# Substitutions in an antibody Fv against a Nif11-like leader peptide

## The target surface and the starting design

The surface covered by the binder is almost entirely helical. At its centre lies a greasy patch formed by I10, A13, L23, L24, A45, I46, A49 and V54. Acidic residues surround it, with E7 and E41 on one side and D52 and E53 on the other, and a more polar stretch runs through Q59, G60 and Q64. The target is a Nif11-like leader peptide family natural product from Polyangium.

Target sequence: MSKKSVEELIGRALTDVEFRKKLLAAPEATLTAEGYEAGPEVIEAIKSANPDEVNAMAQGLESQMAQRKAAS

The binder is an antibody Fv. In the starting design, the heavy chain filled the greasy patch with I102 and F103 of CDR-H3, while R57 of CDR-H2 paired with target E7. The light chain lay over E53, A56, M57 and Q64. Residues are numbered sequentially along each chain.

Starting design: VH: QVQLVQSGAEVKKPGSSVKVSCKASGGSSSLGIVSWVRQAPGQGLEWMGGINTVLDRTNYAQKFQGRVTITADESTSTAYMELSSLRSEDTAVYYCARNNNIFAPEAGLAKVWGQGTLVTVSS VL: AIRMTQSPSSVSASVGDRVTITCRASQGIVKLLAWYQQKPGRAPKLLISTASRLQSGVPSRFSGGGSGRGFTLTISSLQLEDFATYYCQQLLESPFTFGQGTKVEIK

Predicted structure:
């Protein structure tokens, strides 16, 4: 899986709540259904991720984006 | 039960460089995200930088930008931190730490810590 | 960079005492805060992630709370093995800065 494709997967997981829920609950099935070809190290990293930590990161990103929009 | 084992203590002269290694073993040998944190004698913890080994992306604290290089070799499950142009105030214990959360590419959450490497810079 | 300020810098307490350590961020960090314990001569140990999530193997006398800019670590009944220095760390944005530490000394 290319470096750019992994970045896109991570970005989607942090911004799309429903995709994130599916991905963390069933990584391999979700990647297949969504057309991602992820190598074993990426799949293992997803399986090892703590959902609460991922959700907190997503909330942090939302907060940063809201701050930037308000400042503009 | 992942363990991080660091290279041994080093004594360096001002102006030289040091390269500290950090090998992951046990459990999953994937490095994930590796952070480097230092602690001068009697002082607190200072985040230096990190590498996301899945994305091959590094991030450095501005204080160390230009002097620090963080790399990884996934084939040996080893991360490295090189600090150049050493000064006496660089005397510290240098820790590596690991987090496998790829969803926070530069996240410094340190779930597993190495034993630390004392680097002494003296004339 | 986000500045993290801990208080107090040190505390002397007896076994069984309730100890509360605070950590304030220079800007809102949601719940992206961790607490670490470090005993002399040892590497730090992660106690709490995401402000309140207790790590596996950490005694239940440890708890964390807060969000935004203000956070606490509480030891409900101090034990001899809790003599250590405690650090908070923000995890919102690089550089992932630590607080200056709080030394807990047993009387």
């Amino acid at each position: 899986m290319s470096k750019k494709s992994v970045e896109e997967l991570i970005g989607r997981a942090l911004t799309d709540v429903e995709f994130r829920k599916k991905l963390l609950a069933a990584p391999e099935a979700t990647l297949t259904a969504e057309g991602y070809e992820a190598g074993p190290e990426v799949i293992e990293a997803i399986k090892s991720a703590n959902p609460d930590e991922v959700n907190a990161m997503a909330q942090g990103l939302e907060s940063q984006m809201a701050q930037r929009k308000a400042a503009s | 039960q992942v363990q991080l084992v660091q290279s041994g203590a080093e004594v360096k002269k001002p102006g030289s460089s040091v390269k500290v290694s950090c090998k992951a073993s046990g459990g999953s040998s994937s490095l994930g995200i590796v952070s480097w944190v230092r602690q001068a004698p009697g002082q607190g913890l200072e985040w230096m930088g990190g590498i996301n080994t899945v994305l091959d992306r590094t991030n450095y604290a501005q204080k160390f930008q230009g002097r620090v290089t963080i790399t990884a070799d996934e084939s040996t499950s080893t991360a490295y931190m090189e600090l150049s142009s050493l000064r006496s105030e660089d005397t510290a214990v240098y820790y590596c730490a690991r987090n496998n959360n790829i969803f926070a590419p530069e996240a410094g959450l340190a779930k597993v810590w190495g034993q630390g490497t004392l680097v002494t810079v003296s004339s | 960079a986000i500045r993290m300020t801990q208080s107090p810098s040190s505390v002397s307490a007896s076994v069984g005492d309730r100890v509360t350590i605070t950590c304030r961020a220079s800007q809102g960090i949601v719940k992206l805060l961790a607490w670490y314990q470090q005993k002399p001569g040892r590497a730090p140990k992660l106690l709490i992630s995401t402000a309140s999530r207790l790590q596996s193997g950490v005694p239940s006398r440890f708890s964390g709370g807060g969000s935004g800019r203000g956070f606490t670590l509480t030891i409900s009944s101090l034990q001899l093995e809790d003599f250590a220095t405690y650090y908070c760390q923000q995890l919102l944005e690089s550089p992932f800065t630590f607080g200056q530490g709080t030394k807990v000394e047993i009387k």

Nothing here was tested at the bench: the structures and the effects on binding alike are a model's predictions. Each candidate was built on the working design, meaning the best predicted binder up to that point.

## Light L32F and light S49R

The first candidate changed two light-chain residues. L32, in CDR-L1, packed against target A56 and M57, and S49, a framework residue, hydrogen-bonded to target E53. As a result of L32F and S49R, predicted affinity decreased sharply, and the working design was kept. The model could not place either new side chain reliably. Both are much larger than the residues they replaced, so crowding is a possible cause, but the pair cannot be separated.

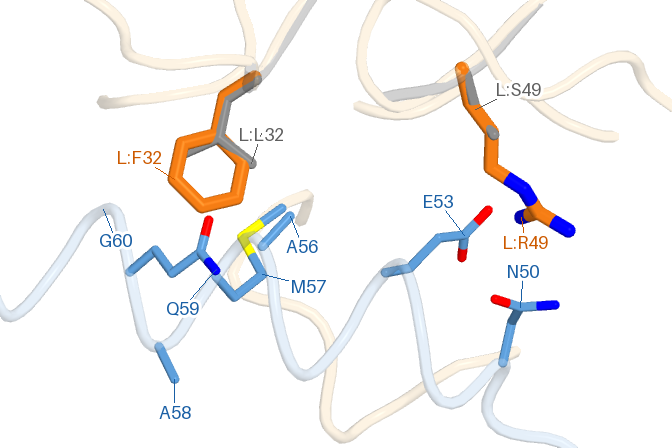
Close-up of light L32F and S49R laid onto the earlier design's pose, old side chains gray, new ones orange and target residues, including E53, A56 and M57, blue. These views use one predicted model apiece and draw its polar contacts as dashes; the text counts only contacts that most of the models share.

## Heavy E106D and light R53S

Heavy E106, in CDR-H3, had no steady contact with the target. Light R53, in CDR-L2, packed on target N50 and formed a salt bridge with E53. The candidate carrying E106D and R53S was evaluated and predicted to bind more strongly than the working design, which it replaced. D106 still made no steady contact, and S53 only grazed target D52. Light S49 now packed on E53 as well as hydrogen-bonding to it. The contacts do not explain why giving up a salt bridge should have helped.

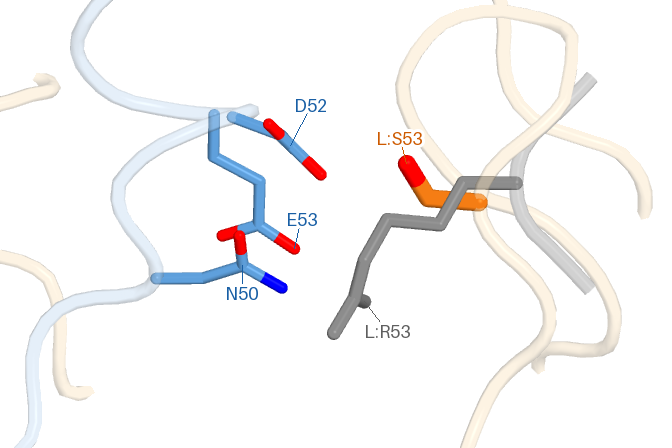
Close-up of light R53S with target N50, D52 and E53.

## Heavy L55N and heavy I102N

Both substitutions replaced a greasy heavy-chain residue with a polar one. L55, in CDR-H2, packed on target E7 and I10, and I102, in CDR-H3, on I10 and A45. Relative to the working design, the pair seemed strongly to disfavor complex formation in the model, and it was not carried forward. Neither asparagine could be placed with confidence. Polar side chains probably suit this greasy surface poorly, although the pair does not show which loss mattered more.

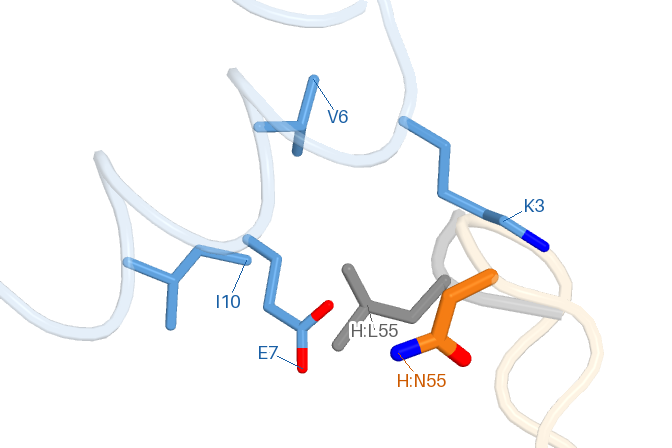
Close-up of heavy L55N laid onto the earlier design's pose, with target K3, V6, E7 and I10.

## Heavy V54Y and heavy L109R

Heavy V54, in CDR-H2, and L109, in CDR-H3, sat at the margins, in slight contact with target V6 and E53 respectively. The V54Y and L109R substitutions were predicted to be neutral with respect to affinity, and the working design stayed in place. Y54 packed on target A45 and R109 formed a salt bridge with E53. Meanwhile heavy K111 lost its own salt bridge with E53, and heavy N100 its hydrogen bond to S48. The new contacts may simply have been offset by those lost.

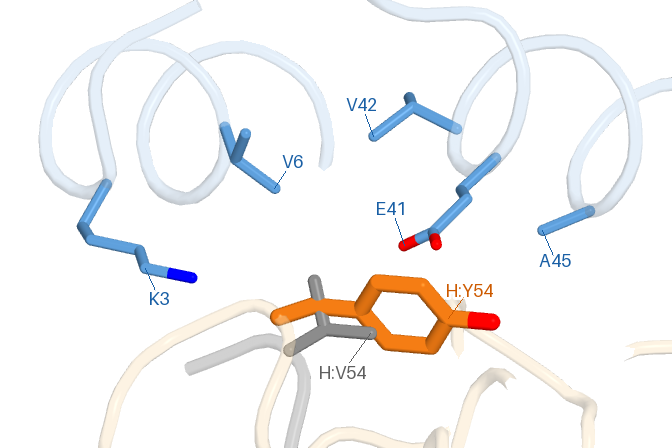
Close-up of heavy V54Y with target V6, E41 and A45 among the residues drawn.

## Heavy K111Y and light K31P

Heavy K111, in CDR-H3, held a salt bridge with target E53, whereas light K31, in CDR-L1, had no steady contact. With K111Y and K31P introduced, binding to the target was expected to improve, and this candidate became the working design. Y111 both hydrogen-bonded to and packed on E53, and P31 packed on A56 and Q59. Light Q55 also gained a hydrogen bond to E53. The added packing may have contributed, but the two substitutions were not tested apart.

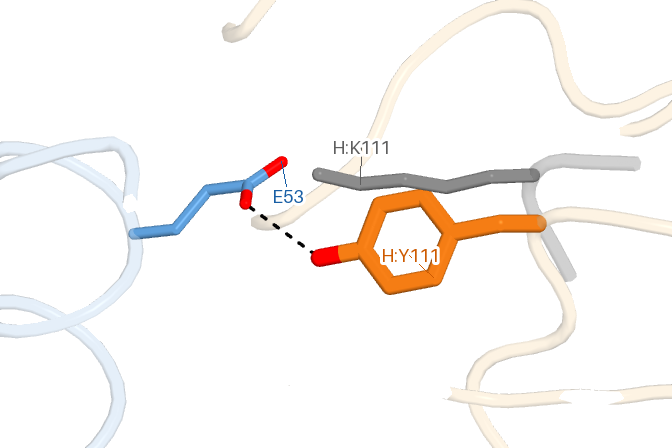
Close-up of heavy K111Y with target E53.

## Heavy L55A and light S49G

Heavy L55 now packed on target E7, and light S49 both hydrogen-bonded to and packed on E53. As a result of L55A and S49G, predicted affinity decreased, and the working design was retained. A55 had no steady contact and G49 only brushed E53. Both substitutions trimmed the side chain, which plausibly left the interface thinner at two points, with neither loss isolated.

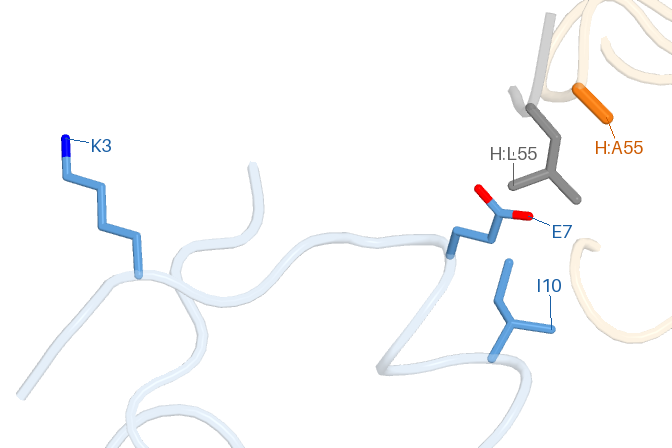
Close-up of heavy L55A with target K3, E7 and I10.

## Light S49N

This candidate changed light S49 alone, at the same contact with target E53. Evaluated in the model, S49N was predicted to bind more weakly than the working design, which therefore stood. N49 kept both the hydrogen bond and the packing on E53, so its own contacts do not explain the result. The one recorded loss was the packing of heavy Y111 on that same glutamate, perhaps a sign that the larger side chain disturbed its neighbour.

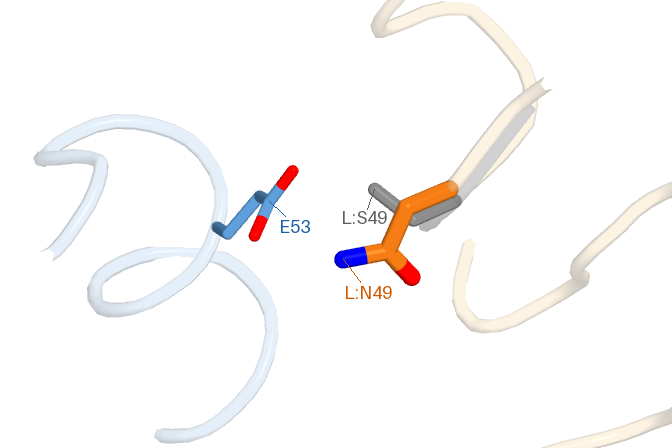
Close-up of light S49N with target E53.

## Heavy L55F and light L92N

Heavy L55 packed on target E7. Light L92, in CDR-L3, packed on G60 and Q64, and its backbone hydrogen-bonded to Q64. Relative to the working design, L55F and L92N together seemed to disfavor complex formation in the model, and they were set aside. F55 reached V6, E7 and I10, a broader contact than before, but N92 merely touched Q64. The loss of greasy packing at position 92 is a likely contributor, though the effect of F55 alone remains unknown.

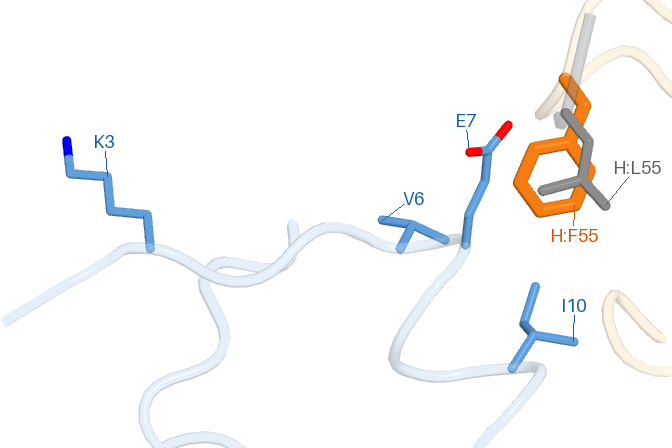
Close-up of heavy L55F with target K3, V6, E7 and I10.

## Heavy I102T

Heavy I102 packed on target I10 and A45, and here it was changed alone. The I102T substitution was predicted to reduce affinity for the target severely, and the working design was kept. No dependable placement was found for T102. Threonine is smaller and more polar than isoleucine, which probably suits these greasy neighbours less well.

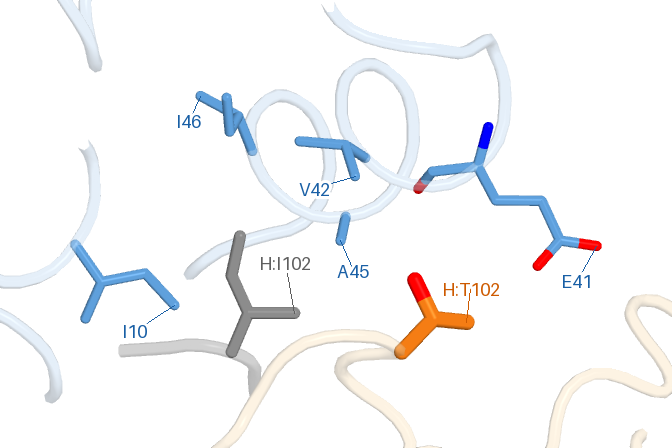
Close-up of heavy I102T laid onto the earlier design's pose, with target I10, A45 and I46 among the residues drawn.

## Heavy S28V and heavy Y111D

Heavy S28, in CDR-H1, had no steady contact, while heavy Y111 hydrogen-bonded to and packed on target E53. With S28V and Y111D introduced, binding was expected to weaken, and the working design did not change. V28 remained without steady contact, and D111 lost touch with E53. An aspartate facing a glutamate would probably be repelled, although the contribution of S28V was not isolated.

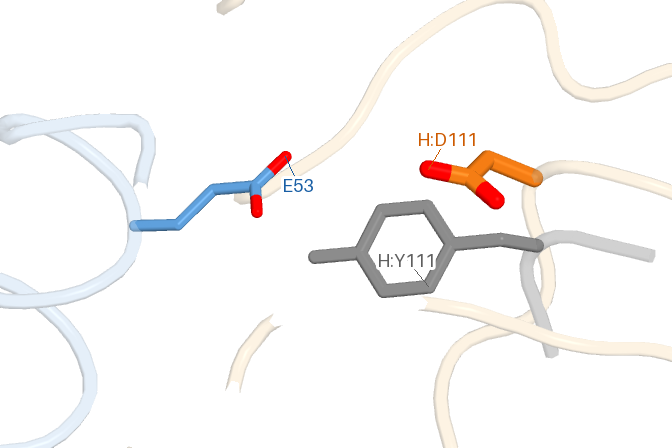
Close-up of heavy Y111D with target E53.

## Heavy Y111K and light L92Y

The same heavy tyrosine was changed again, together with light L92, which packed on target G60 and Q64. As a result of Y111K and L92Y, predicted affinity held about level, and the working design was retained. K111 formed a salt bridge with E53. Y92 packed on S63 and Q64 and added hydrogen bonds to S63 and Q67. Elsewhere, light P31 lost its packing on A56 and light Q55 its hydrogen bond to E53, so gains and losses may have balanced.

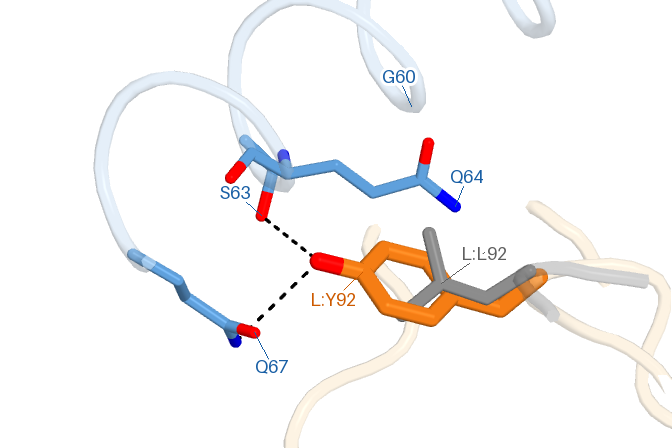
Close-up of light L92Y with target G60, S63, Q64 and Q67.

## Heavy F103Y

Heavy F103, in CDR-H3, was the most deeply engaged residue in the greasy patch, packing on target A13, L23, L24, I46, A49 and V54. The F103Y candidate was evaluated and predicted to bind far more weakly than the working design, which remained in place. The model gave Y103 no trustworthy position. Tyrosine keeps the aromatic ring but adds a polar hydroxyl, which was probably unwelcome among these residues.

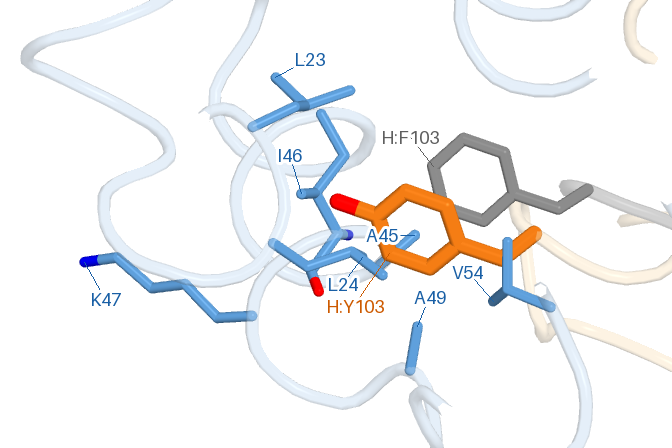
Close-up of heavy F103Y laid onto the earlier design's pose, with target L23, L24, I46, A49 and V54 among the residues drawn.

## Heavy R57I and light V30G

Heavy R57 formed a salt bridge with target E7, and light V30, in CDR-L1, packed on Q59. Relative to the working design, R57I and V30G seemed strongly to disfavor complex formation in the model, and neither was carried forward. Neither new residue made a steady contact. Isoleucine cannot pair with the charge on E7, and glycine has no side chain to pack, but the weight of each loss is unresolved.

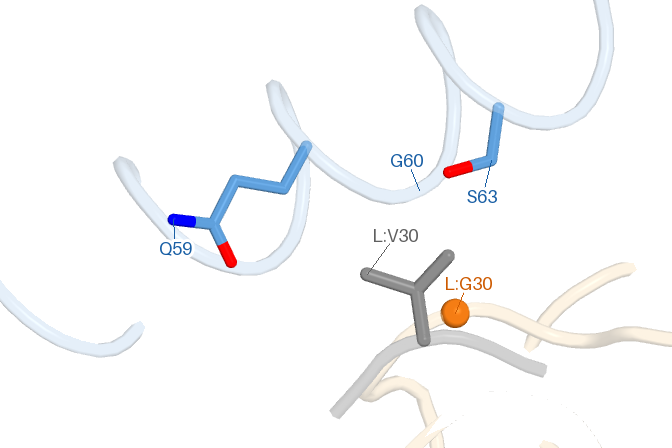
Close-up of light V30G with target Q59, G60 and S63.

## Heavy I102S

Heavy I102, still packed on target I10 and A45, was next replaced by serine. The I102S substitution was predicted to reduce affinity severely, leaving the working design as it was. S102 could not be positioned with confidence. Serine is small and polar, so it probably could not replace isoleucine's greasy packing.

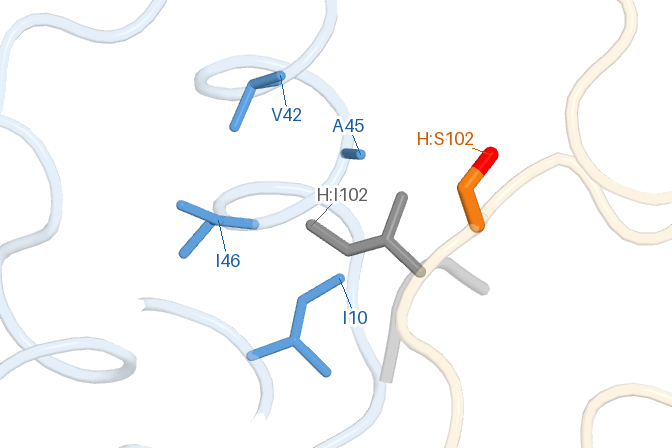
Close-up of heavy I102S laid onto the earlier design's pose, with target I10, V42, A45 and I46.

## Light L32Q and light S49M

Light L32 packed on target A56, M57 and G60, and light S49 held its contacts with E53. With L32Q and S49M introduced, binding was expected to weaken greatly, and the working design was kept. Q32 only skimmed its former partners. M49 packed on N50, D52 and E53, but the hydrogen bond to E53 was gone. Polar glutamine probably suited the greasy neighbours of position 32 less well, though S49M may also have contributed.

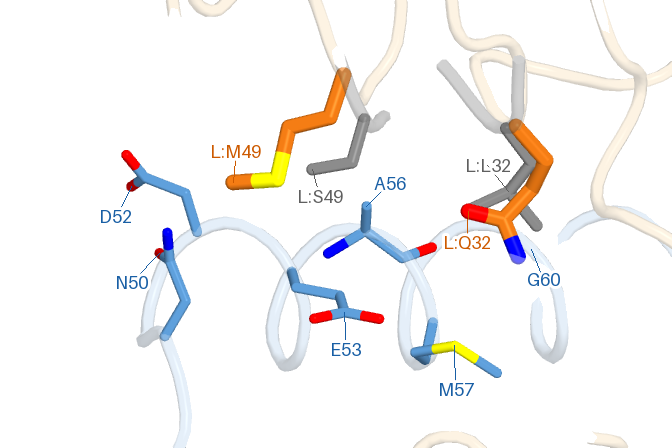
Close-up of light L32Q and S49M with target D52, E53, A56, M57 and G60 among the residues drawn.

## Light P31D

Light P31 packed on target A56 and Q59, and was changed alone. As a result of P31D, predicted affinity decreased, and the working design kept its proline. D31 stayed near A56 and Q59 but made only slight contact. A charged side chain probably gains little beside alanine and an uncharged glutamine.

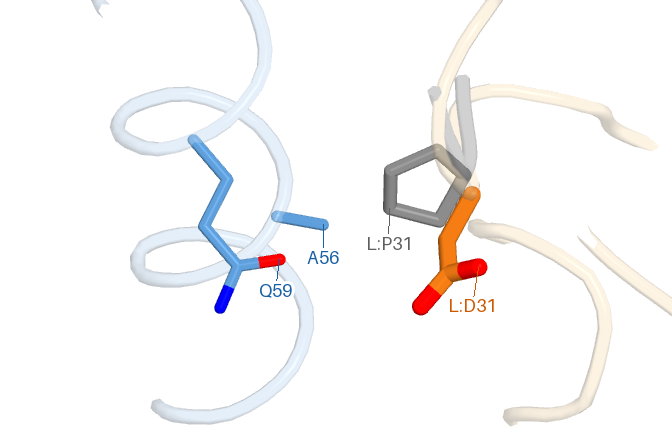
Close-up of light P31D with target A56 and Q59.

## Heavy F103R

Heavy F103 occupied the same greasy patch as before. The F103R candidate was evaluated and predicted to bind far more weakly than the working design, which again stood. R103 had no reliable placement. A positive charge is probably poorly accommodated among such greasy residues.

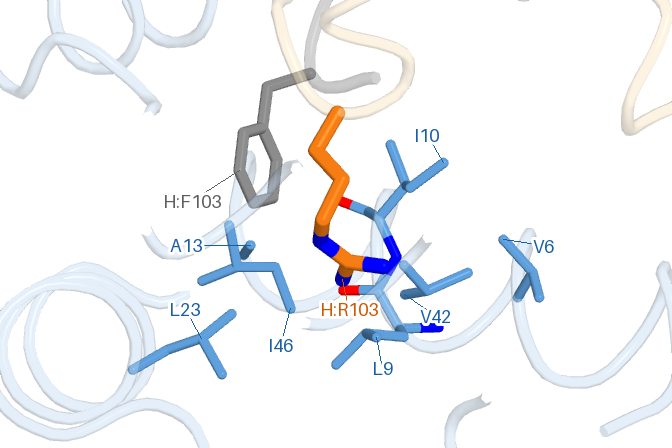
Close-up of heavy F103R laid onto the earlier design's pose, with target I10, A13, L23 and I46 among the residues drawn.

## Heavy G32Y

Heavy G32, in CDR-H1, had no steady contact with the target. Relative to the working design, G32Y seemed to favor complex formation in the model, and it was carried forward. Y32 packed on target E41 and A45, and its side chain hydrogen-bonded to the backbone of E41. Heavy S28 gained a hydrogen bond to E44, while some light-chain packing on A56 and Q59 was lost. The large aromatic side chain probably helped by adding contact where glycine had offered none.

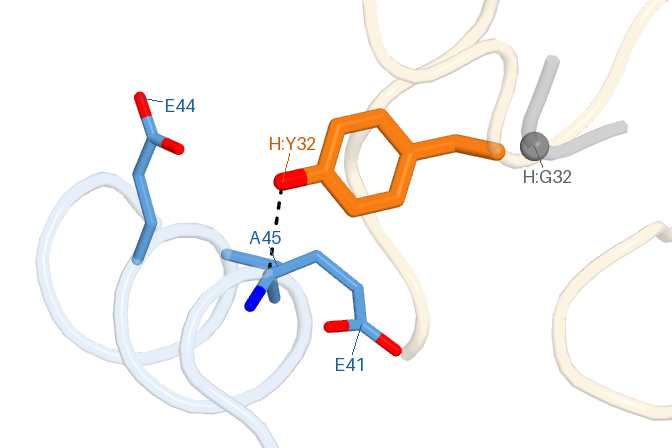
Close-up of heavy G32Y with target E41, E44 and A45.

## The final design

The best design overall carried G32Y, E106D and K111Y in the heavy chain, and K31P and R53S in the light chain. It was predicted to bind far more strongly than the starting design, with a confidently modelled interface.

Final design: VH: QVQLVQSGAEVKKPGSSVKVSCKASGGSSSLYIVSWVRQAPGQGLEWMGGINTVLDRTNYAQKFQGRVTITADESTSTAYMELSSLRSEDTAVYYCARNNNIFAPDAGLAYVWGQGTLVTVSS VL: AIRMTQSPSSVSASVGDRVTITCRASQGIVPLLAWYQQKPGRAPKLLISTASSLQSGVPSRFSGGGSGRGFTLTISSLQLEDFATYYCQQLLESPFTFGQGTKVEIK

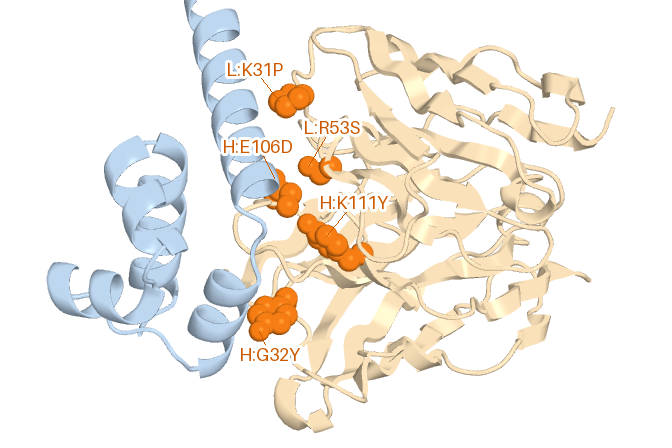
The whole final complex, target pale blue and binder pale orange, with the side chains that differ from the start as orange spheres.

## What this target wants from a binder

The predictions favor a greasy heavy-chain core above all. Position 103 needs phenylalanine: both tyrosine and arginine, each tested alone, were predicted to be severely damaging. Position 102 needs a greasy side chain such as isoleucine, since threonine and serine each failed badly on their own. Leucine is the safest choice at heavy 55, but every alternative there was tested alongside another substitution.

Around this core, the acidic residues call for matched partners. Heavy R57 pairs with target E7 and is best kept, although its removal was tested only together with light V30G. Opposite E53, heavy 111 appears to accept tyrosine or lysine, while aspartate is better avoided; none of these was isolated. In CDR-H1, tyrosine at position 32 is favored on firmer grounds, having been introduced alone.

On the light chain, the predictions favor serine at position 49, where even asparagine alone was unfavorable, and proline over aspartate at position 31. Leucine at position 32 also looks worth keeping, though both replacements were paired with changes at 49. Position 92 seems to tolerate leucine or tyrosine better than asparagine, again from paired evidence only. Added contacts were no guarantee of a better prediction, so a new side chain should be judged together with the neighbours it may disturb.